Minibinder design against the bacterial ATP synthase delta subunit

The starting design was a helical minibinder of 65 residues, which set its second, third and fourth helices against a largely helical face of the bacterial ATP synthase delta subunit. All structures and outcomes described here were predicted by computation, and none was measured.

Target sequence: MGGVKDKNCELVAKRWALALMELAQEDDNISKEDILDDLREIAQTIDSSEELSNVINNPSVSTEEKQVVLCKLFQNSIMPIVYNFLFVLNLRKRVGIVSDIAIEFEKELNRIKNIAHINVVSAIELNDERKEDIKTKIAEKLNKDIVVEWGVDEDIIAGLIFKIDELVIDNSIKHKLEDLSKEIIKG

Starting binder sequence: DESYEKLFEKFLKAAGMSTKEFLKFAEDFAKENGYDFKTFLEFLYEFIQNNDISTAAKFFKLLAQ

The two are predicted to dock like this:
């Protein structure tokens, strides 16, 4: 497996983890927690067997031979997205860092869970400069990373140019969004 | 039997690549990693066959990065 003190290994693992997270985010039906569990299962299976670990990390064992082993062990026990990811890792000779990838994937999952999902509806369509300014103000007010969905509703009552709501209910930030909505109207 | 050629053409369109670009990538990748070129192509074709087109294209783009 990757070395404990190898900084380059950590950076490589992070890149793989972020790529897997991006793929997972494209399909709302894929559980990111289940992906993490599958990554951990792969790592634990390999680490529990000195023989398997030696095969996976042995450069004299062909990628084809490693793939046969990985298929036998995992193809029917983990999600297809994780199995396909493992296939790509094997072709890039990175199966040995799957434990480090799991660690980095968990870090990213925890970061994403703390992102606020905001819906901003305006009376007229906003240009990109204005959208970015509003997005920055919301993120600063909440002291959080955010994802914004934009909408236009010409029926918005006069005096309220913007309606800013959280897509997922979180009462802890509701008042902050209401206050910010009033601030933004002046801009 | 849907031909491998038709499946491969759909894959290339989804991946945004010409046949020439794909073969150049595969040749370079095999050389860089010490794979036999024909064997590596068979690996890629098998992967494409075992997945829907969109999934195959996404993971191929990951491989190509």
């Amino acid at each position: 497996m990757g070395g404990v003190k190898d900084k380059n290994c950590e950076l490589v693992a992070k890149r793989w983890a972020l790529a897997l997270m991006e793929l997972a985010q494209e399909d709302d039906n894929i559980s990111k927690e289940d992906i993490l569990d599958d990554l951990r299962e792969i790592a634990q299976t390999i680490d529990s067997s000195e023989e398997l670990s030696n095969v996976i990390n042995n450069p004299s064992v062909s990628t084809e031979e490693k793939q046969v082993v990985l298929c036998k062990l995992f193809q029917n026990s983990i999600m297809p997205i994780v199995y396909n990811f493992l296939f790509v890792l094997n072709l890039r000779k990175r199966v040995g860092i799957v434990s480090d990838i799991a660690i980095e994937f968990e870090k990213e999952l925890n970061r994403i869970k703390n992102i606020a999902h905001i819906n901003v509806v305006s009376a007229i369509e906003l240009n990109d400069e204005r959208k970015e300014d509003i997005k920055t103000k919301i993120a600063e007010k909440l002291n959080k990373d955010i994802v914004v969905e934009w909408g236009v509703d010409e029926d918005i009552i006069a005096g309220l140019i913007f309606k800013i709501d959280e897509l997922v209910i979180d009462n802890s930030i509701k008042h902050k969004l209401e206050d910010l909505s009033k601030e933004i109207i002046k801009g | 039997d849907e031909s491998y050629e038709k499946l491969f053409e759909k894959f290339l369109k989804a991946a945004g690549m010409s046949t020439k670009e794909f073969l150049k990538f595969a040749e370079d990748f095999a050389k860089e990693n010490g794979y036999d070129f024909k064997t590596f192509l068979e690996f890629l074709y098998e992967f494409i066959q075992n997945n829907d087109i969109s999934t195959a294209a996404k993971f191929f783009k990951l491989l190509a990065q």

On the binder's fourth helix, Phe59, Leu62 and Leu63 covered a hydrophobic patch that included target Trp16, Leu23, Phe85 and Val88. Binder Phe29, Tyr35 and Phe40 gathered around target Leu91, and binder Phe47 lay against target Asn84 and Phe87. Polar links included a salt bridge from binder Lys58 to target Glu26. Each mutant was made from the reference, the best binder up to that point, and compared with it.

1. The first mutant had glutamine in place of Phe29 and valine in place of Tyr35. Phe29 had rested on target Leu91 and Arg92, while Tyr35 had hydrogen-bonded to target Thr63 and the Leu91 backbone. The calculation strongly disfavored the pair and gave no reliable binding pose. Removing both rings may have left target Leu91 poorly covered.

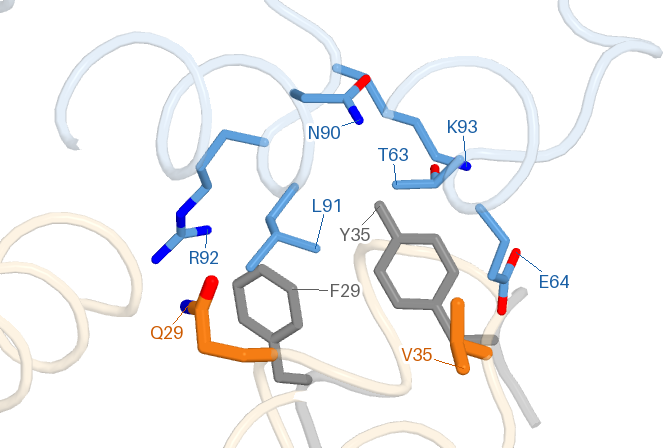
Glutamine in place of Phe29 and valine in place of Tyr35, overlaid on the reference pose near target Thr63, Leu91 and Arg92, with old side chains gray, new ones orange and target residues blue. Here and below, any dashes link polar atoms that lie close in one sampled model; a bond that most other predictions lack is treated as absent in the text.

2. Leucine was put in place of Phe43, which had leaned on target Glu64 from the third helix. The modelled interface improved greatly, and this mutant became the reference. Leu43 packed against target Phe87, suggesting that the smaller side chain had found a more suitable, nonpolar partner.

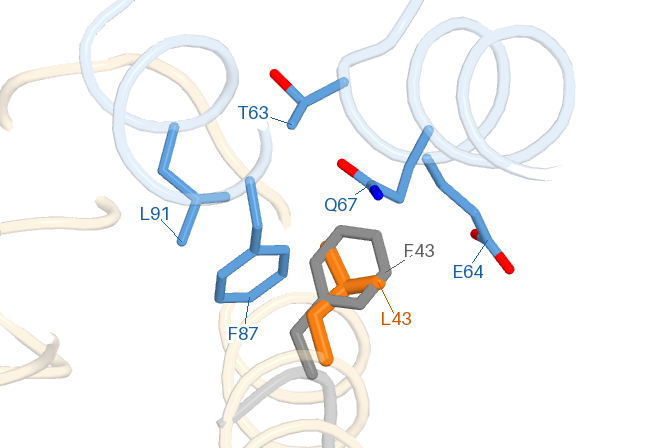
Leucine in place of Phe43, with target Glu64, Gln67 and Phe87.

3. This mutant carried isoleucine in place of Phe40, a neighbor of target Leu91, and histidine in place of Asn51, a loop residue hydrogen-bonded to target Asn84. Together they were expected to reduce affinity sharply. His51 kept the hydrogen bond, but Ile40 hardly reached target Leu91, so lost packing was a plausible cause.

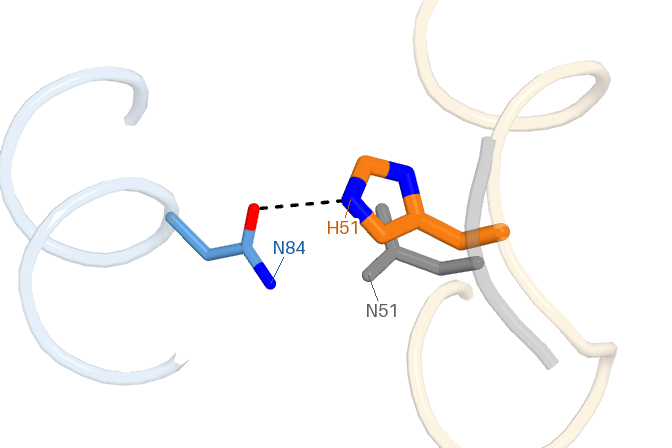
Histidine in place of Asn51, beside target Asn84.

4. Phenylalanine went in place of Asn33, which had contacted target Lys93 from the second helix, and leucine in place of Asn51, the partner of target Asn84. The modelled interface deteriorated markedly. Although Phe33 added contact with target Arg92, Leu51 could not hydrogen-bond to target Asn84, and binder Phe40 came away from target Leu91. These losses probably outweighed the added packing.

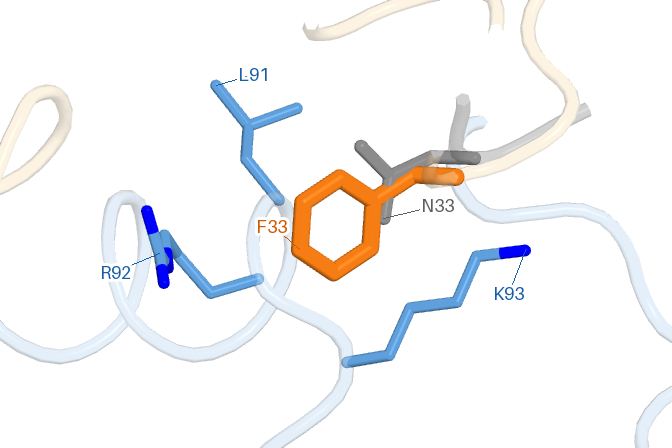
Phenylalanine in place of Asn33, with target Leu91, Arg92 and Lys93.

5. Four replacements came together: methionine in place of Asn33, serine in place of both Thr39 and Glu42, and lysine in place of Ser54. Asn33 had touched target Lys93 and Thr39 target Glu64; the others had no lasting target contact. The calculation favored the set, and all four were carried forward. Met33 reached target Arg92 while keeping the backbone hydrogen bond to target Lys93, and Ser39 gained a hydrogen bond to target Glu64. Either could have contributed.

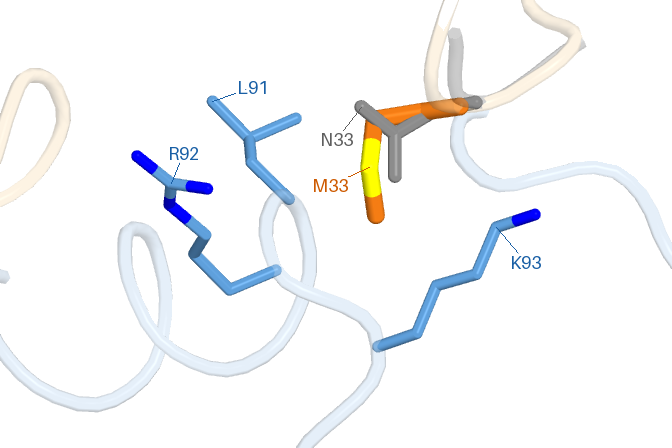
Methionine in place of Asn33, with target Leu91, Arg92 and Lys93.

6. Valine in place of Phe47 was paired with tyrosine in place of Leu62. Phe47 had covered target Asn84 and Phe87, and Leu62 had sat among target Trp16, Phe85 and Val88. The pair was expected to reduce affinity greatly, and the binder could not be placed with confidence. Valine may have left a gap, or tyrosine may have crowded the hydrophobic patch.

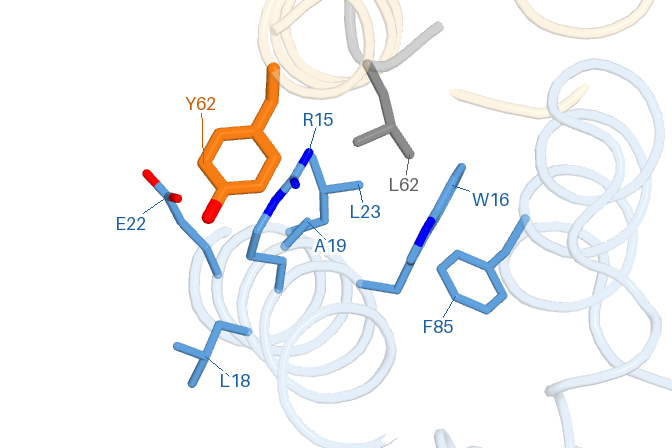
Tyrosine in place of Leu62, near target Trp16, Ala19, Leu23 and Phe85.

7. Glycine was tried in place of Met33, which had lain along target Arg92 and Lys93. The modelled interface deteriorated. The backbone hydrogen bond to target Lys93 survived but the packing vanished, implying that methionine's side chain was useful, perhaps against the aliphatic stems of those basic residues. Glycine may also have loosened the helix.

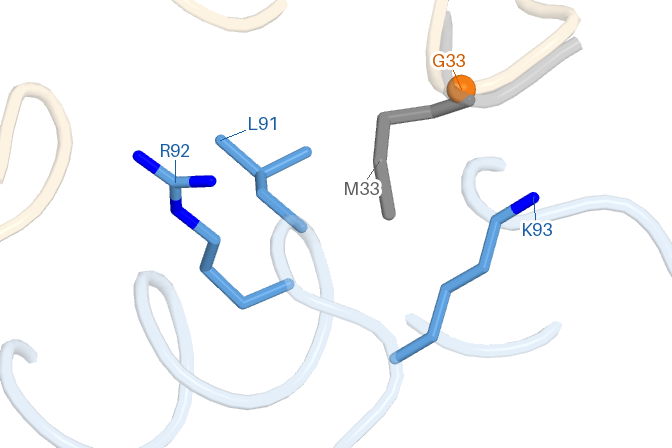
Glycine in place of Met33, with target Leu91, Arg92 and Lys93.

8. The next mutant had isoleucine in place of Tyr35, which had touched target Thr63, Leu91 and Lys93, and methionine in place of Leu41, which had no regular target partner. It was expected to enhance affinity and became the reference. Ile35 packed against target Thr63 and Leu91 without tyrosine's hydrogen bonds, while Met41 stayed out of the interface. Compact nonpolar packing apparently sufficed in this loop, though an indirect effect of Met41 remained possible.

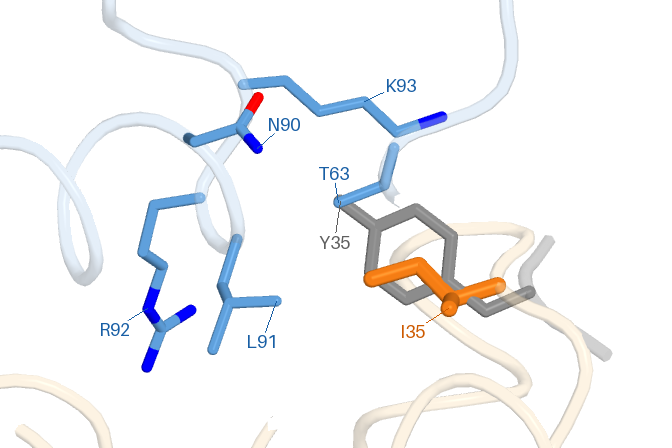
Isoleucine in place of Tyr35, near target Thr63, Leu91 and Lys93.

9. On the fourth helix, tyrosine stood in place of Phe59 and aspartate in place of Leu63. Phe59 had nestled among target Leu23, Ile81, Asn84, Phe85 and Val88, and Leu63 against target Val88 and Leu91. This mutant was heavily disfavored by the calculation. No dependable pose emerged, but burying a hydroxyl and a charge on such a nonpolar surface would probably be costly.

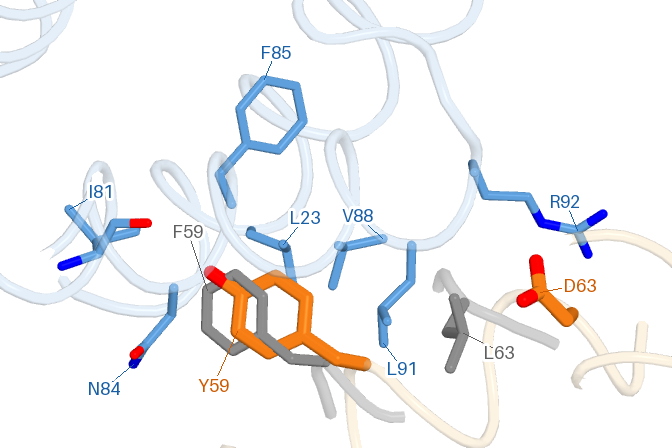
Tyrosine in place of Phe59 and aspartate in place of Leu63, overlaid on the reference pose near target Leu23, Phe85, Val88 and Leu91.

10. The same helix received isoleucine in place of Phe59, phenylalanine in place of Leu62, methionine in place of Leu63 and glycine in place of Ala64. The first three had surrounded target Val88, while Ala64 had only grazed target Arg92. The modelled interface deteriorated severely, leaving the pose uncertain. Hydrophobic character alone seemed insufficient, although glycine could also have frayed the helix.

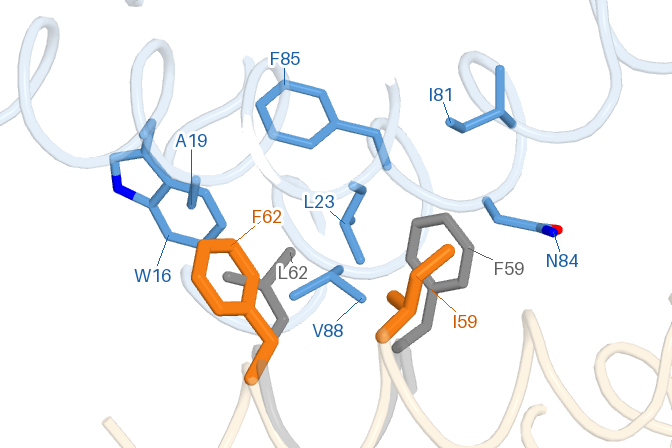
Isoleucine in place of Phe59 and phenylalanine in place of Leu62, with target Trp16, Leu23, Phe85 and Val88.

11. Aspartate in place of Ile35 accompanied threonine in place of Ser39. The old residues had, respectively, packed against target Thr63 and Leu91 and hydrogen-bonded to target Glu64. A large reduction in affinity was expected. Asp35 formed a hydrogen bond to target Thr63 and a salt bridge with target Lys93, yet neither it nor binder Phe40 packed against target Leu91, and Thr39 scarcely met target Glu64. The new polar links apparently could not repay those losses.

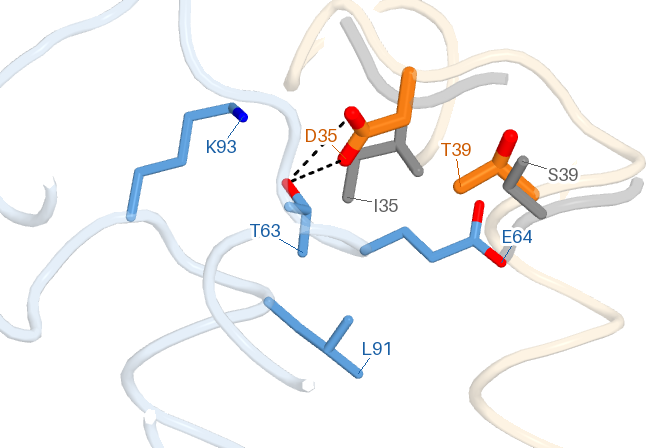
Aspartate in place of Ile35 and threonine in place of Ser39, with target Thr63, Glu64, Leu91 and Lys93.

12. Tyrosine in place of Ile35 and threonine in place of Ser39 restored the starting residues opposite target Thr63, Leu91 and Glu64. The calculation disfavored this mutant. Tyr35 regained its hydrogen bonds, while Thr39 touched target Glu64 without bonding to it. This supported Ile35 and Ser39 as a pair without separating their effects.

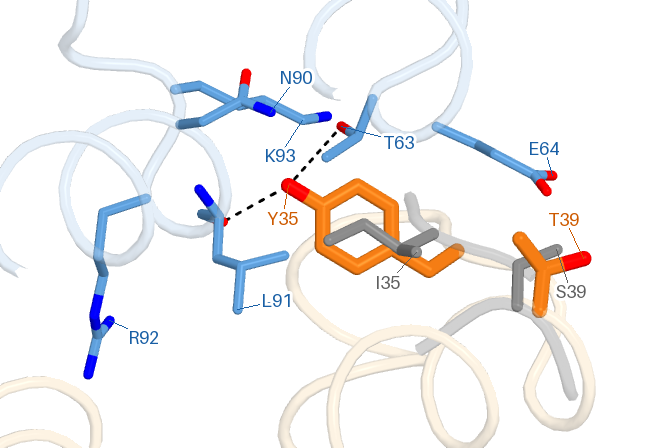
Tyrosine in place of Ile35 and threonine in place of Ser39, with target Thr63, Glu64, Leu91 and Lys93.

13. This mutant combined alanine in place of Phe29, aspartate in place of Asn51, glycine in place of Ala64 and histidine in place of Gln65. Phe29 had covered target Leu91 and Arg92, and Asn51 had bonded to target Asn84. Ala64 had brushed target Arg92, with which Gln65 made a backbone hydrogen bond. The modelled interface deteriorated greatly, with no trustworthy pose. Losing the Phe29 ring was one possible cause among several.

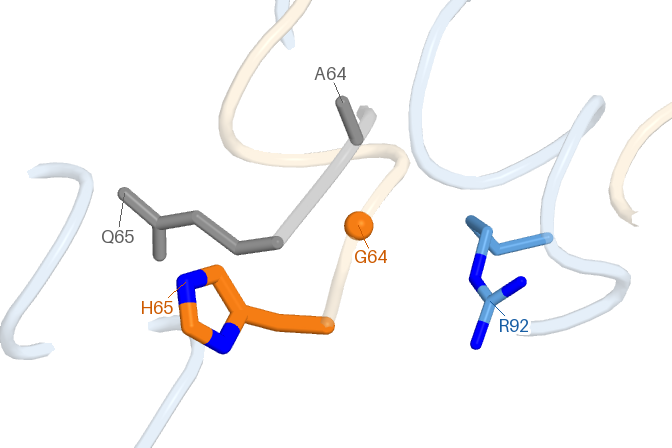
Histidine in place of Gln65 and glycine in place of Ala64, beside target Arg92.

14. Leucine was placed on the third helix in place of Phe40, which had rested against target Leu91. Expected affinity was essentially unchanged, and the reference kept phenylalanine. Leu40 still reached target Leu91, suggesting that the contact did not require a ring. Elsewhere, binder Leu44 gained packing against target Phe87, and binder Gln65 lost its bond to target Arg92.

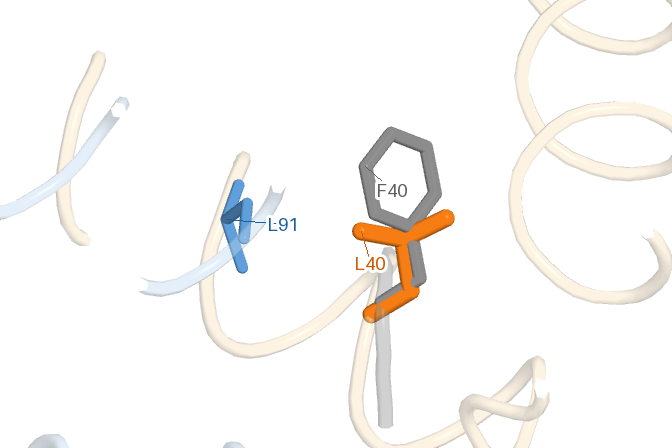
Leucine in place of Phe40, beside target Leu91.

15. Leucine went in place of Ile35, phenylalanine in place of Leu44, and tyrosine in place of both Phe59 and Leu63. Ile35 and Leu63 had flanked target Leu91, Leu44 had lightly touched target Phe87, and Phe59 had occupied the patch around target Phe85. The calculation strongly disfavored the combination and settled on no clear pose. The larger aromatic side chains may have overfilled the interface.

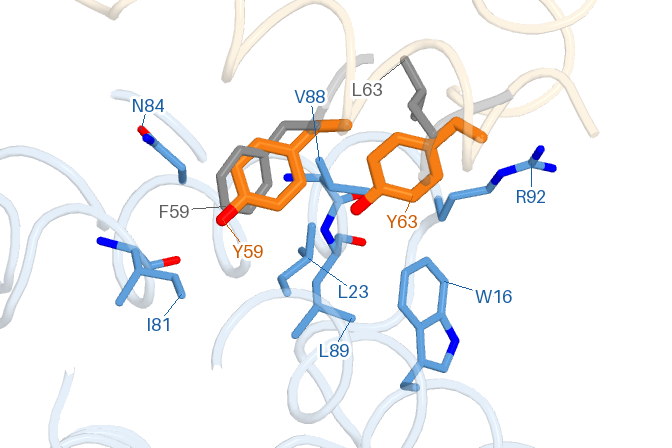
Tyrosine in place of both Phe59 and Leu63, overlaid on the reference pose near target Trp16, Leu23, Val88 and Arg92.

16. Tryptophan in place of Ile35 came with tyrosine in place of each of Leu43, Lys58 and Leu62. In the reference, Ile35 touched target Thr63 and Leu91, and Leu43 touched target Glu64, Gln67 and Phe87. Lys58 paired with target Glu26, and Leu62 lay by target Trp16. The mutant was expected to reduce affinity steeply, and its placement was unresolved. Added bulk and the missing salt bridge were both plausible causes.

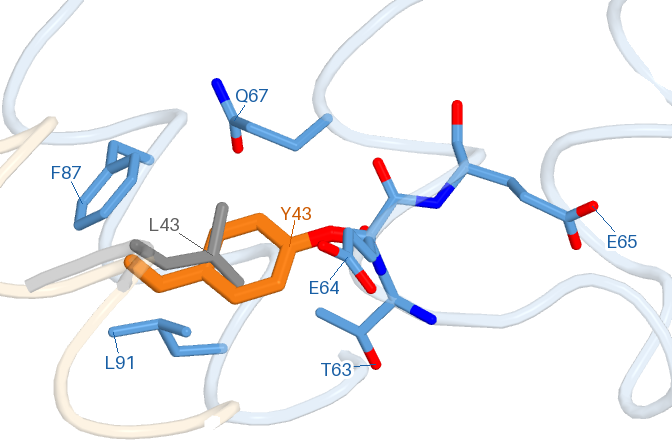
Tyrosine in place of Leu43, with target Glu64, Gln67 and Phe87.

17. Valine was introduced in place of Leu43, which had spanned target Glu64, Gln67 and Phe87, and tyrosine in place of Ala64, at the edge of target Arg92. The modelled interface deteriorated sharply. Val43 fell short of target Gln67, and Tyr64 found no stable partner. Binder Leu62 also lost target Trp16 and Phe85, and binder Gln65 its bond to target Arg92, suggesting that one or both replacements had shifted the fourth helix.

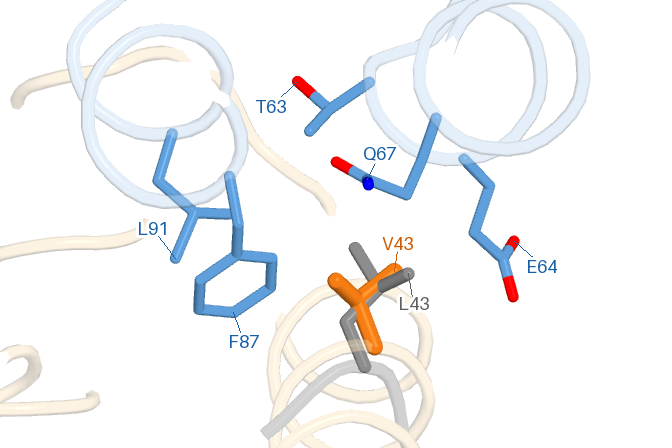
Valine in place of Leu43, with target Glu64, Gln67 and Phe87.

18. Valine alone was put in place of Phe59, whose ring had contacted target Leu23, Ile81, Asn84, Phe85 and Val88. It was strongly disfavored by the calculation. Val59 retained only target Asn84, and binder Ile35 lost its packing against target Leu91. The ring therefore seemed both to fill the hydrophobic patch and to help seat the rest of the binder.

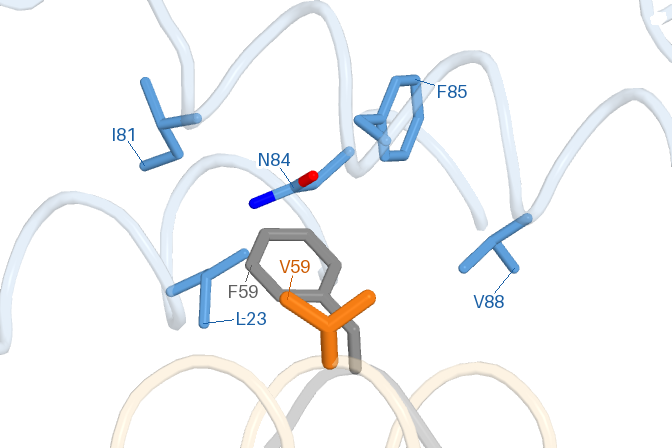
Valine in place of Phe59, with target Leu23, Ile81, Asn84, Phe85 and Val88.

The best design overall was mutant 8, which the calculation greatly favored over the start. It carried Met33, Ile35, Ser39, Met41, Ser42, Leu43 and Lys54, and its interface was predicted with confidence.

Final binder sequence: DESYEKLFEKFLKAAGMSTKEFLKFAEDFAKEMGIDFKSFMSLLYEFIQNNDIKTAAKFFKLLAQ

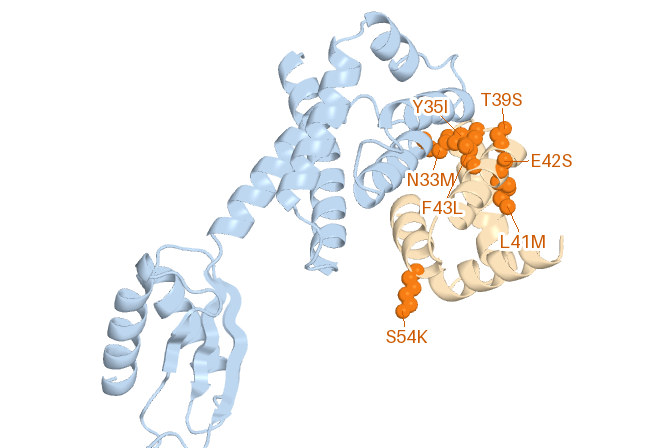
The whole final complex, with the target pale blue, the binder pale orange and the side chains that differ from the start shown as orange spheres.

The predictions favored a binder that closely fitted two neighboring hydrophobic areas. On the patch around target Phe85 and Val88, they favored phenylalanine at binder position 59, accompanied by leucines at 62 and 63. Around target Leu91, they favored phenylalanine at binder position 29, isoleucine at 35, and either phenylalanine or leucine at 40. Leucine at binder position 43, against target Phe87, gave the clearest single gain, with binder Phe47 alongside.

At the rim, the favored design had Met33 along target Arg92 and Lys93, Ser39 bonded to target Glu64, Asn51 bonded to target Asn84, and Lys58 paired with target Glu26. Only binder positions 33, 40, 43 and 59 were changed alone, so the other preferences were less certain. The predictions argued against shrinking binder Phe59 or Met33 and, from combined replacements, against trading nonpolar cover of target Leu91 for charge or adding aromatic bulk at binder positions 62 and 63.